# Fitting a minibinder to a DUF1937 family protein

The surface this binder covers, on a DUF1937 family protein from Azospirillum, consists of a strand and the loops and helices around it. It offers charged side chains, hydrophobic patches and exposed backbone to a helical minibinder of 81 residues.

Target sequence: MSFWYLATPYSLYAGGIDAAFRAACEQAAILLRSGIAVLSPIAHSHPISIHGGIDPLSHAIWLKADAPFMAAANGLIVCKLPGWTESYGVAEEIKAFEAMGKRVHYMQPGVVPAALLPDPEVLTATTCPLEMLG

Starting binder: SMEELKAQFFAALAEVKDKRLKRLLKMLYDAIVAEGDKAKKVRILKKFYRWFDSVADQYSKAEQKYAYRSLSILDEMIALS

Predicted structure:
């Protein structure tokens, strides 16, 4: 079983952290409806923070809590919601996944990355397809 | 914009030091740009992803980073086409 880790802005998101949570859930739902297994750390952490009484902006707590999920993920999907380039959390997630040598894939909000959609044929990657053409 | 994405692709490609991988990524770029059909562009890109995923651990982390960055930019270019 494999899944993608979904990075979206949170603490500096326009409209506040509740708006960030809703946007993360909306993007995760778009991906899930398309058949892409995804975990949004914000969709997980935000309601725990609000209802469990943890500071939603505690980077130390949430970095530790997220680490096992990041390690288990196939790779990272970065949704380019407004403010994503200024988000400390998104930048740290990109850095971590790149350090692990895992895929980092970028998407525009609402636009499912076509490269991640299910392939109707099972393909084996034994040789580079471009070398077969050459 | 398409212009910005193309510039980003070549900036990422410049960081790939392995000559064979750089050549293959450039060949991929050319194949995708030349292909007129969006669904075929996606199939070409997905096949390259599957191949590279199978061999990625043979490259340094820096090379993996820039290769995956290049591939993601190609997917964004296809979305705009």
């Amino acid at each position: 079983m494999s899944f993608w880790y979904l990075a979206t802005p949170y603490s500096l998101y326009a409209g506040g952290i509740d708006a960030a949570f809703r946007a993360a859930c909306e993007q995760a739902a778009i991906l899930l409806r398309s058949g892409i297994a995804v975990l949004s750390p914000i969709a997980h952490s935000h309601p725990i923070s609000i209802h469990g009484g943890i500071d939603p902006l505690s980077h130390a707590i949430w970095l530790k809590a997220d680490a096992p999920f990041m390690a288990a993920a196939n790779g990272l999907i970065v949704c380019k919601l407004p403010g994503w380039t200024e988000s400390y959390g998104v930048a740290e997630e990109i850095k971590a996944f790149e350090a692990m040598g895992k895929r980092v894939h970028y998407m525009q909000p609402g636009v499912v990355p076509a490269a991640l959609l299910p392939d109707p044929e099972v393909l084996t990657a034994t040789t580079c397809p471009l070398e077969m053409l050459g | 914009s398409m212009e910005e994405l193309k510039a980003q692709f070549f900036a990422a490609l410049a960081e790939v030091k392995d000559k064979r991988l750089k050549r293959l990524l450039k060949m991929l770029y050319d194949a995708i740009v030349a292909e007129g059909d969006k669904a075929k562009k996606v199939r070409i890109l997905k096949k390259f992803y599957r191949w590279f995923d199978s061999v990625a651990d043979q490259y340094s982390k820096a090379e993996q980073k820039y290769a995956y960055r290049s591939l993601s930019i190609l997917d964004e270019m296809i979305a705009l086409s």

All structures and effects on binding here are computed, not measured. Each round makes substitutions in the incumbent, the best design so far, which is replaced only when a variant comes out ahead.

## The binder's fourth helix and its neighbours

Problem 1. What happens with glutamine in place of Leu45 and methionine in place of Glu76?

Solution. The variant comes out far behind in the prediction. Leu45 only grazes target Ala115, while Glu76 forms a salt bridge with target Lys80 that methionine cannot make. No reliable complex emerges, and either substitution could be responsible.

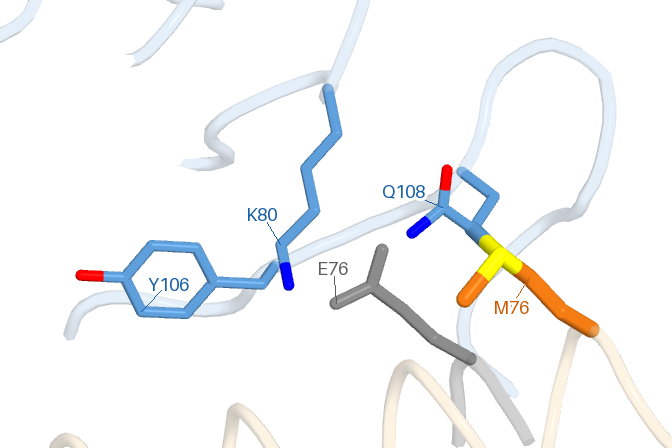
Methionine in place of Glu76 near target Lys80 and Tyr106, with the old side chain gray, the new one orange and target residues blue. The close-ups each come from a single predicted structure, whose polar contacts are dashed; the text follows the consensus of the predictions, so the two can differ.

Problem 2. How does serine in place of Lys61 fare?

Solution. It is expected to be a much weaker binder. Lys61 rests against target Met100 and hydrogen-bonds to its backbone. Serine is probably too short to do both, and the model cannot place the variant with confidence.

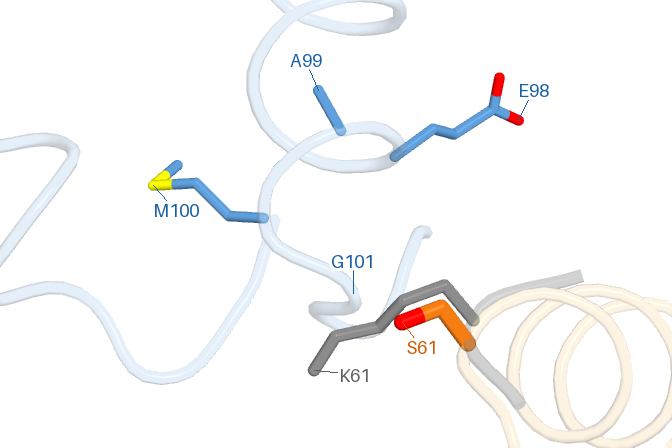
Serine in place of Lys61, near target Met100 and Gly101.

Problem 3. What about serine in place of Asp75?

Solution. Binding becomes far less likely, by the model. Asp75 hydrogen-bonds to target His105 and the backbone of target Ala115, touching both residues. Losing its charge and reach may explain why no dependable pose remains.

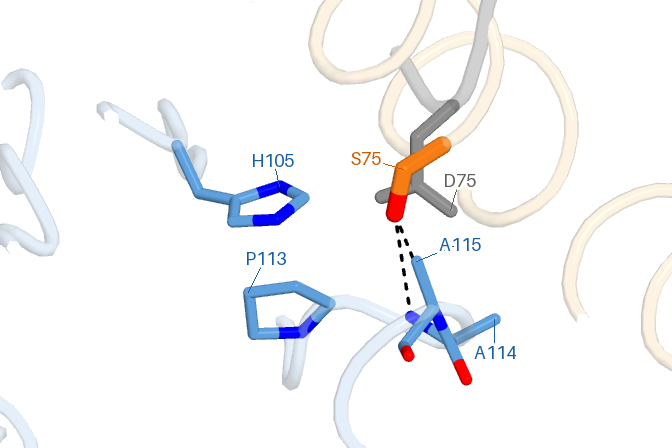
Serine in place of Asp75, near target His105 and Ala115.

Problem 4. What follows from glycine in place of Leu24 and phenylalanine in place of Glu76?

Solution. The pair falls far behind in the prediction, with no settled pose. Leu24 lies against target Cys128 and Glu131. Glycine removes that side chain and may loosen the second helix, while phenylalanine cannot form the salt bridge to target Lys80. The two effects cannot be separated here.

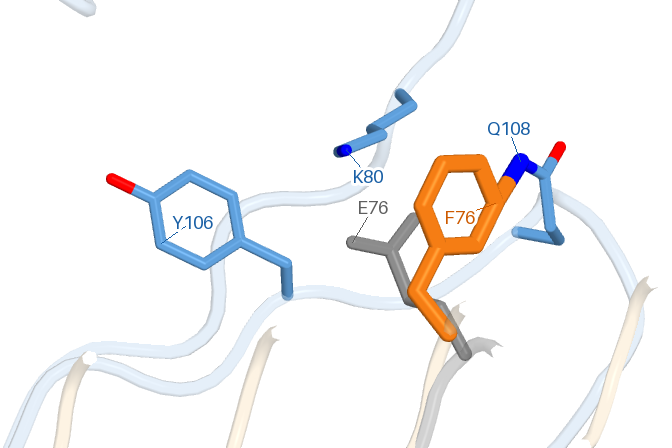
Phenylalanine in place of Glu76, near target Lys80 and Tyr106.

Problem 5. How does glutamate in place of both Tyr49 and Tyr68 do?

Solution. A much weaker binder is expected, and its placement is uncertain. Tyr49 covers target Arg103, His105 and Ala115 and hydrogen-bonds to the histidine, while Tyr68 covers target Lys102 and Arg103. Acids might seem suited to this basic patch, but charge apparently cannot make up for losing both rings.

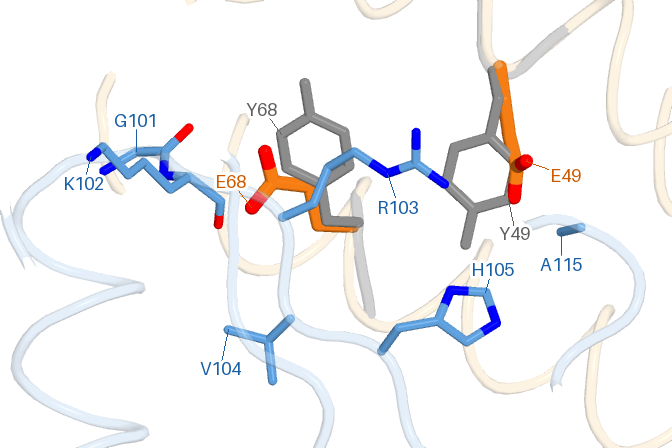
Glutamate in place of Tyr49 and Tyr68, overlaid on the earlier pose near target Lys102, Arg103 and His105.

Problem 6. What does tyrosine in place of Lys61 do?

Solution. The model finds it far less likely to bind and offers no convincing complex. Tyrosine has more reach than serine, but its rigid ring probably cannot mimic the flexible lysine's approach to the backbone of target Met100.

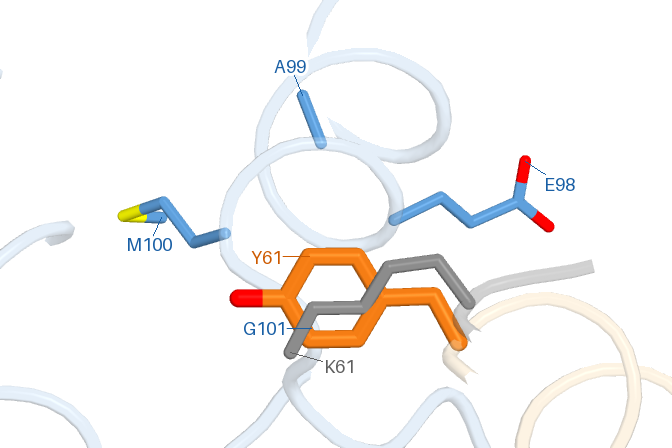
Tyrosine in place of Lys61, near target Met100 and Gly101.

## Around target Lys80 and Tyr106

Problem 7. What happens with isoleucine in place of Leu28 and glutamine in place of Glu76?

Solution. This pair comes out ahead in the prediction, and both substitutions enter the incumbent. Gln76 trades the salt bridge with target Lys80 for a hydrogen bond and adds packing against target Tyr106, a mixed setting that may suit a neutral amide. Leu28 leaned on target Leu130, whereas Ile28 just brushes target Pro129.

Elsewhere, binder Tyr68 gains contact with target Gly101, Tyr49 loses its hydrogen bond, and Leu24 and Phe48 lose some packing. This round alone cannot apportion the credit.

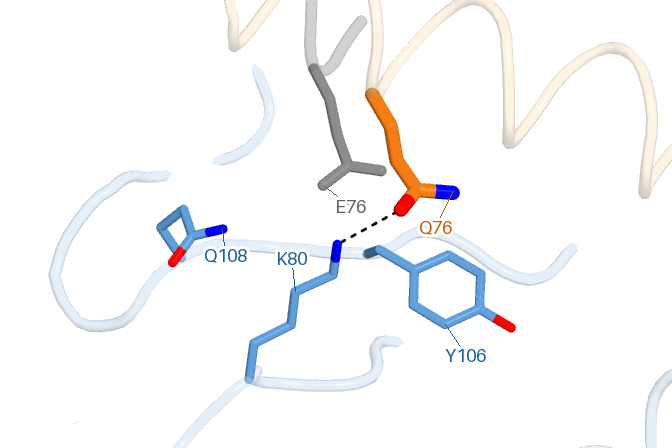
Glutamine in place of Glu76, near target Lys80 and Tyr106.

Problem 8. How does phenylalanine in place of Gln76 fare?

Solution. It trails far behind the new incumbent in the prediction, without a reliable pose. A ring could in principle lie against target Tyr106, but it cannot keep glutamine's hydrogen bond to target Lys80, which suggests that a polar partner matters here.

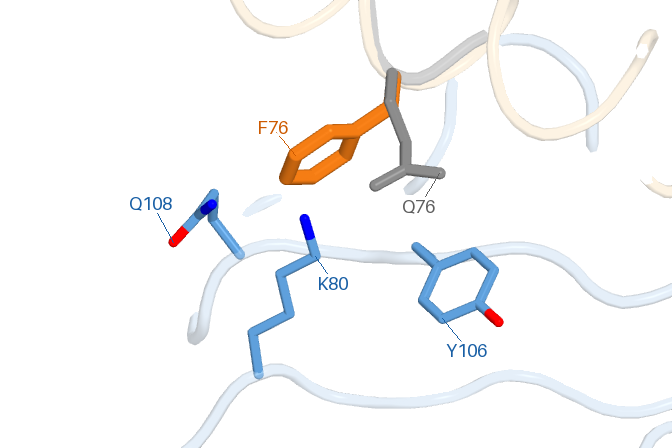
Phenylalanine in place of Gln76, overlaid on the earlier pose near target Lys80 and Tyr106.

## Along the target's strand and adjoining loops

Problem 9. What about isoleucine in place of Tyr49?

Solution. The variant is expected to bind much more weakly, and its position is unresolved. Tyr49 spreads across target Arg103 and His105, where a shorter, branched side chain is probably a poor stand-in for a flat ring.

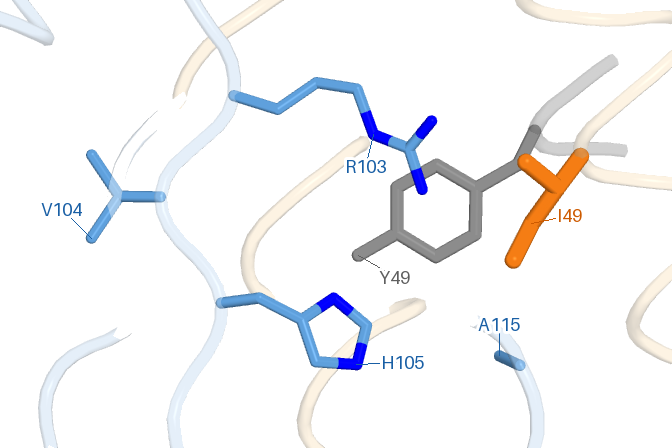
Isoleucine in place of Tyr49, near target Arg103 and His105.

Problem 10. What comes of asparagine in place of Phe48 and arginine in place of Lys61?

Solution. By the model, binding is far less likely, and no clear pose emerges. Phe48 has no consistent target contact in the incumbent but may support the binder's fold. Arginine keeps lysine's charge, yet its broader tip may fit poorly at target Met100. Either could explain the loss.

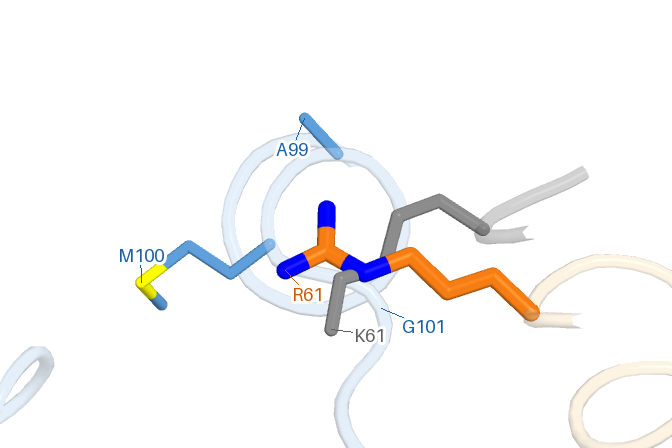
Arginine in place of Lys61, near target Met100 and Gly101.

Problem 11. What does aspartate in place of Ser72 do?

Solution. It lands far behind in the prediction, with no trustworthy complex. Ser72 sits against target Tyr106, and a larger, charged group may be hard to bury so close to the strand.

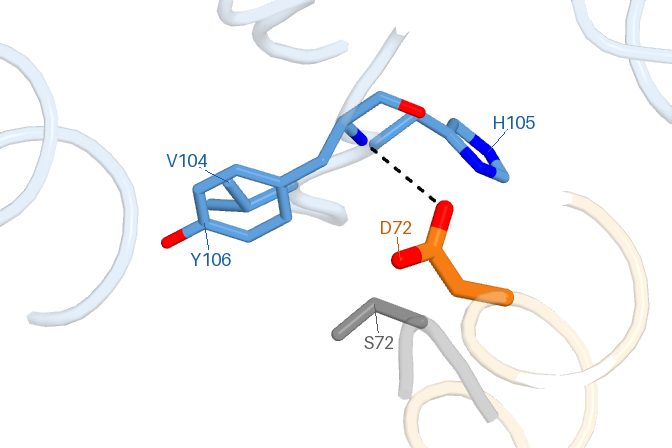
Aspartate in place of Ser72, near target Val104, His105 and Tyr106.

Problem 12. How do leucine in place of Lys61 and asparagine in place of Arg69 fare?

Solution. The model expects a much weaker binder and cannot settle its position. Leucine cannot make lysine's hydrogen bond to target Met100, and asparagine cannot keep arginine's salt bridge to target Glu98. How much each loss matters is unknown.

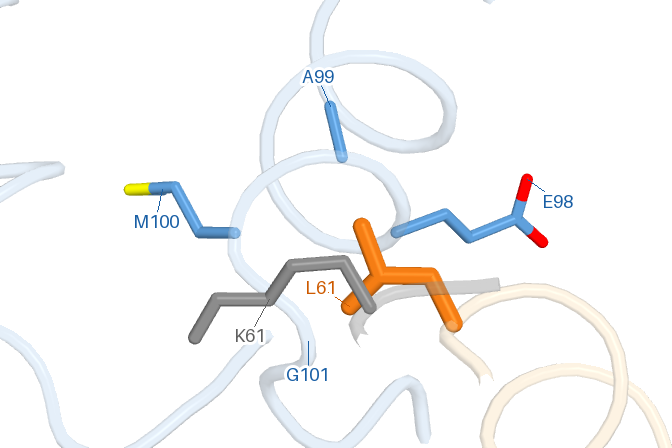
Leucine in place of Lys61, near target Glu98 and Met100.

Problem 13. What happens with phenylalanine in place of Tyr49?

Solution. It comes out behind in the prediction, though by less than isoleucine does. The ring still covers target Arg103 and His105, and binder Leu24, Phe48 and Ser72 even gain contacts. The hydroxyl seems to help, but the contacts do not show why, since Tyr49 makes no hydrogen bond to the target in the incumbent.

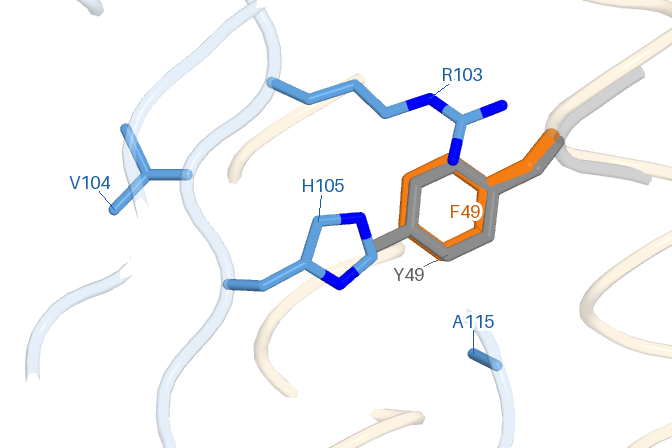
Phenylalanine in place of Tyr49, near target Arg103 and His105.

Problem 14. What about arginine in place of Lys47 and phenylalanine in place of Lys65?

Solution. This variant is far less likely to bind, by the model, and lacks a dependable pose. Lys47 has no lasting target contact, while Lys65 lies against target Glu98. Removing a positive charge beside that acid is a plausible cause, although neither substitution is tested alone.

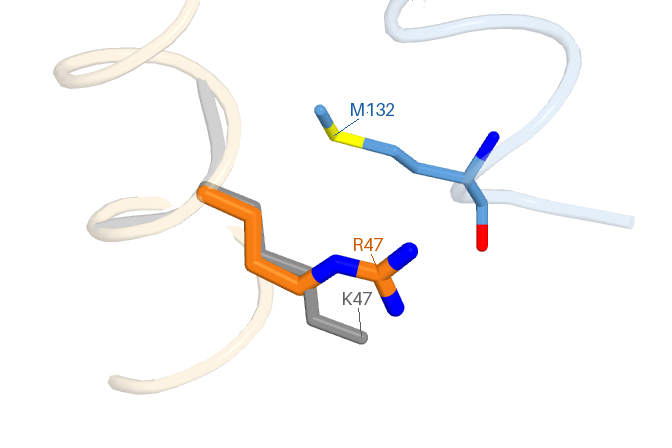
Arginine in place of Lys47, overlaid on the earlier pose near target Met132.

Problem 15. How does glutamate in place of Asp75 do?

Solution. It comes out far ahead in the prediction and becomes the incumbent. Since round 7, Asp75 has only skimmed target His105, Pro113 and Ala115. Glu75 hydrogen-bonds to the histidine and the alanine's backbone, and rests against the proline. One extra methylene probably lets the same charged group reach its partners more comfortably. The gain comes despite binder Arg50 losing its salt bridge to target Asp119.

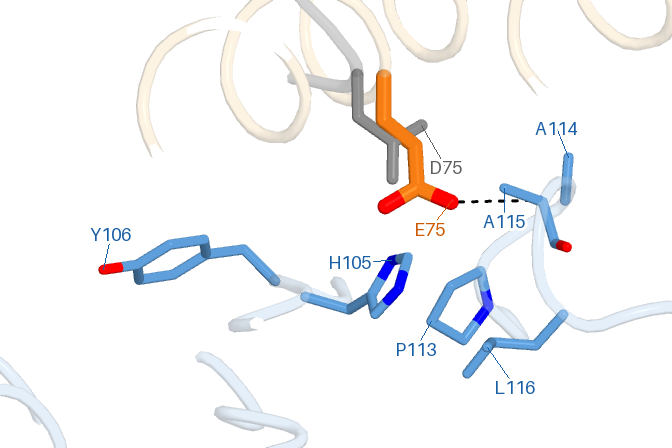
Glutamate in place of Asp75, near target His105, Pro113 and Ala115.

## The binder's second helix and amino terminus

Problem 16. What does histidine in place of Tyr29 do?

Solution. The prediction is about level, so the incumbent stays. Neither side chain consistently touches the target, which may explain the tolerance. Binder Ile28 and Lys47 pick up target Leu133 and Met132 respectively, while binder Glu75 slips off target Pro113.

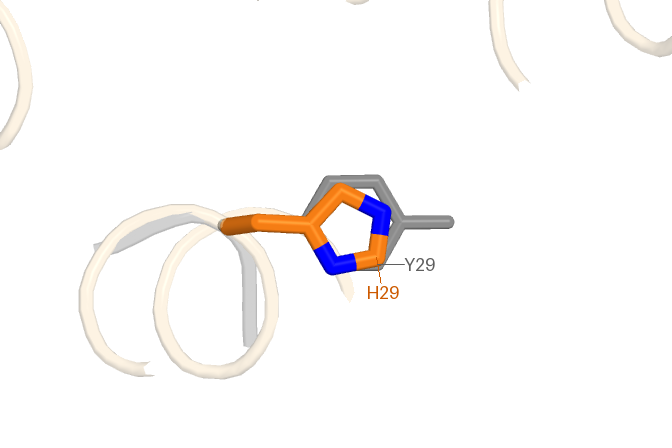
Histidine in place of Tyr29, with no target residue close enough to draw.

Problem 17. What about glycine in place of Ser1?

Solution. Expected binding is essentially unchanged, and serine is kept. Neither residue engages the target from this end of the chain, and a new contact between binder Lys47 and target Met132 brings no evident benefit.

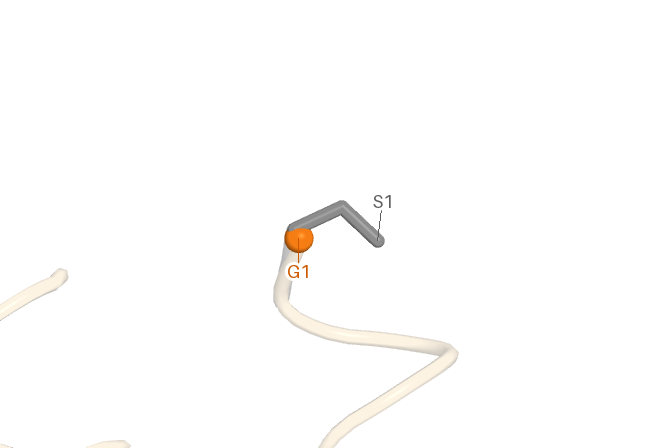
Glycine in place of Ser1, with no target residue close enough to draw.

Problem 18. How does leucine in place of Ile28 fare?

Solution. It roughly ties in the prediction, so isoleucine remains. Ile28 has no stable target contact, and leucine only grazes target Leu130. Binder Arg20, Leu24 and Phe48 regain contacts around target Cys128 and Glu131, while binder Glu75 loses target Pro113. This neutral reversal points to Gln76 as the likely source of the gain in round 7, although Glu75 is now present too.

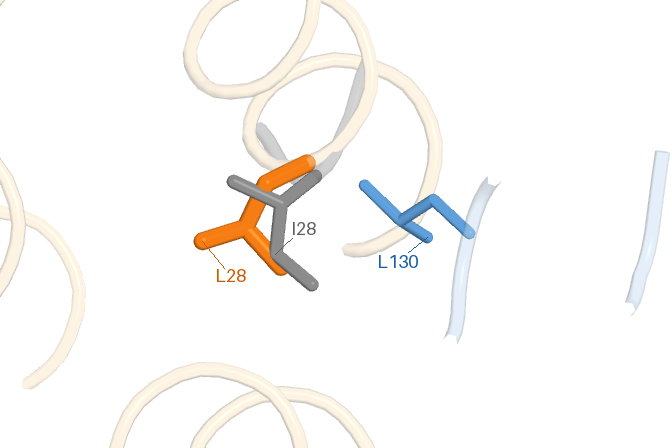
Leucine in place of Ile28, near target Leu130.

## The whole interface

The best design is the one from round 15, with isoleucine in place of Leu28, glutamate in place of Asp75 and glutamine in place of Glu76. It is expected to be a much stronger binder than the starting design, and its interface is modelled with confidence.

Final binder: SMEELKAQFFAALAEVKDKRLKRLLKMIYDAIVAEGDKAKKVRILKKFYRWFDSVADQYSKAEQKYAYRSLSILEQMIALS

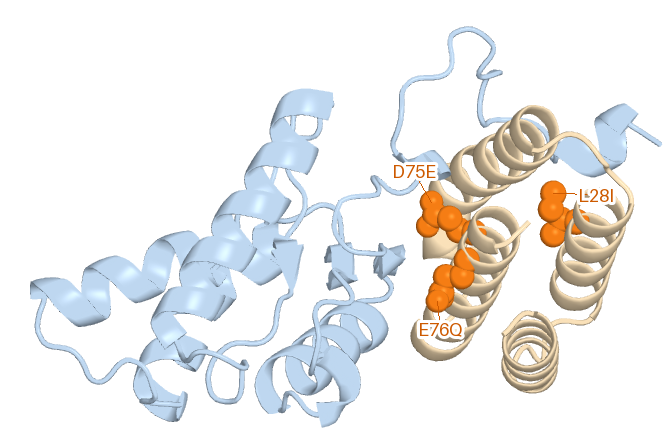
The final complex, with the target pale blue, the binder pale orange and side chains that differ from the start as orange spheres.

The predictions favor an interface carried by the binder's third and fourth helices. At position 75, they prefer glutamate to aspartate, apparently for its reach toward target His105 and Ala115. At 76, they favor glutamine, which meets both target Lys80 and Tyr106. They also favor keeping tyrosine at 49 over target Arg103 and His105, a long, flexible lysine at 61 beside target Met100, and a small, neutral serine at 72. Binder Tyr68, Lys65 and Arg69 look worth keeping too, though each is changed only alongside another residue.

Positions 1, 28 and 29 tolerate the substitutions tried. By the model, the things to avoid are serine at 75, phenylalanine at 76, aspartate at 72, replacing Lys61, and stripping Tyr49 of its hydroxyl or, worse, its ring.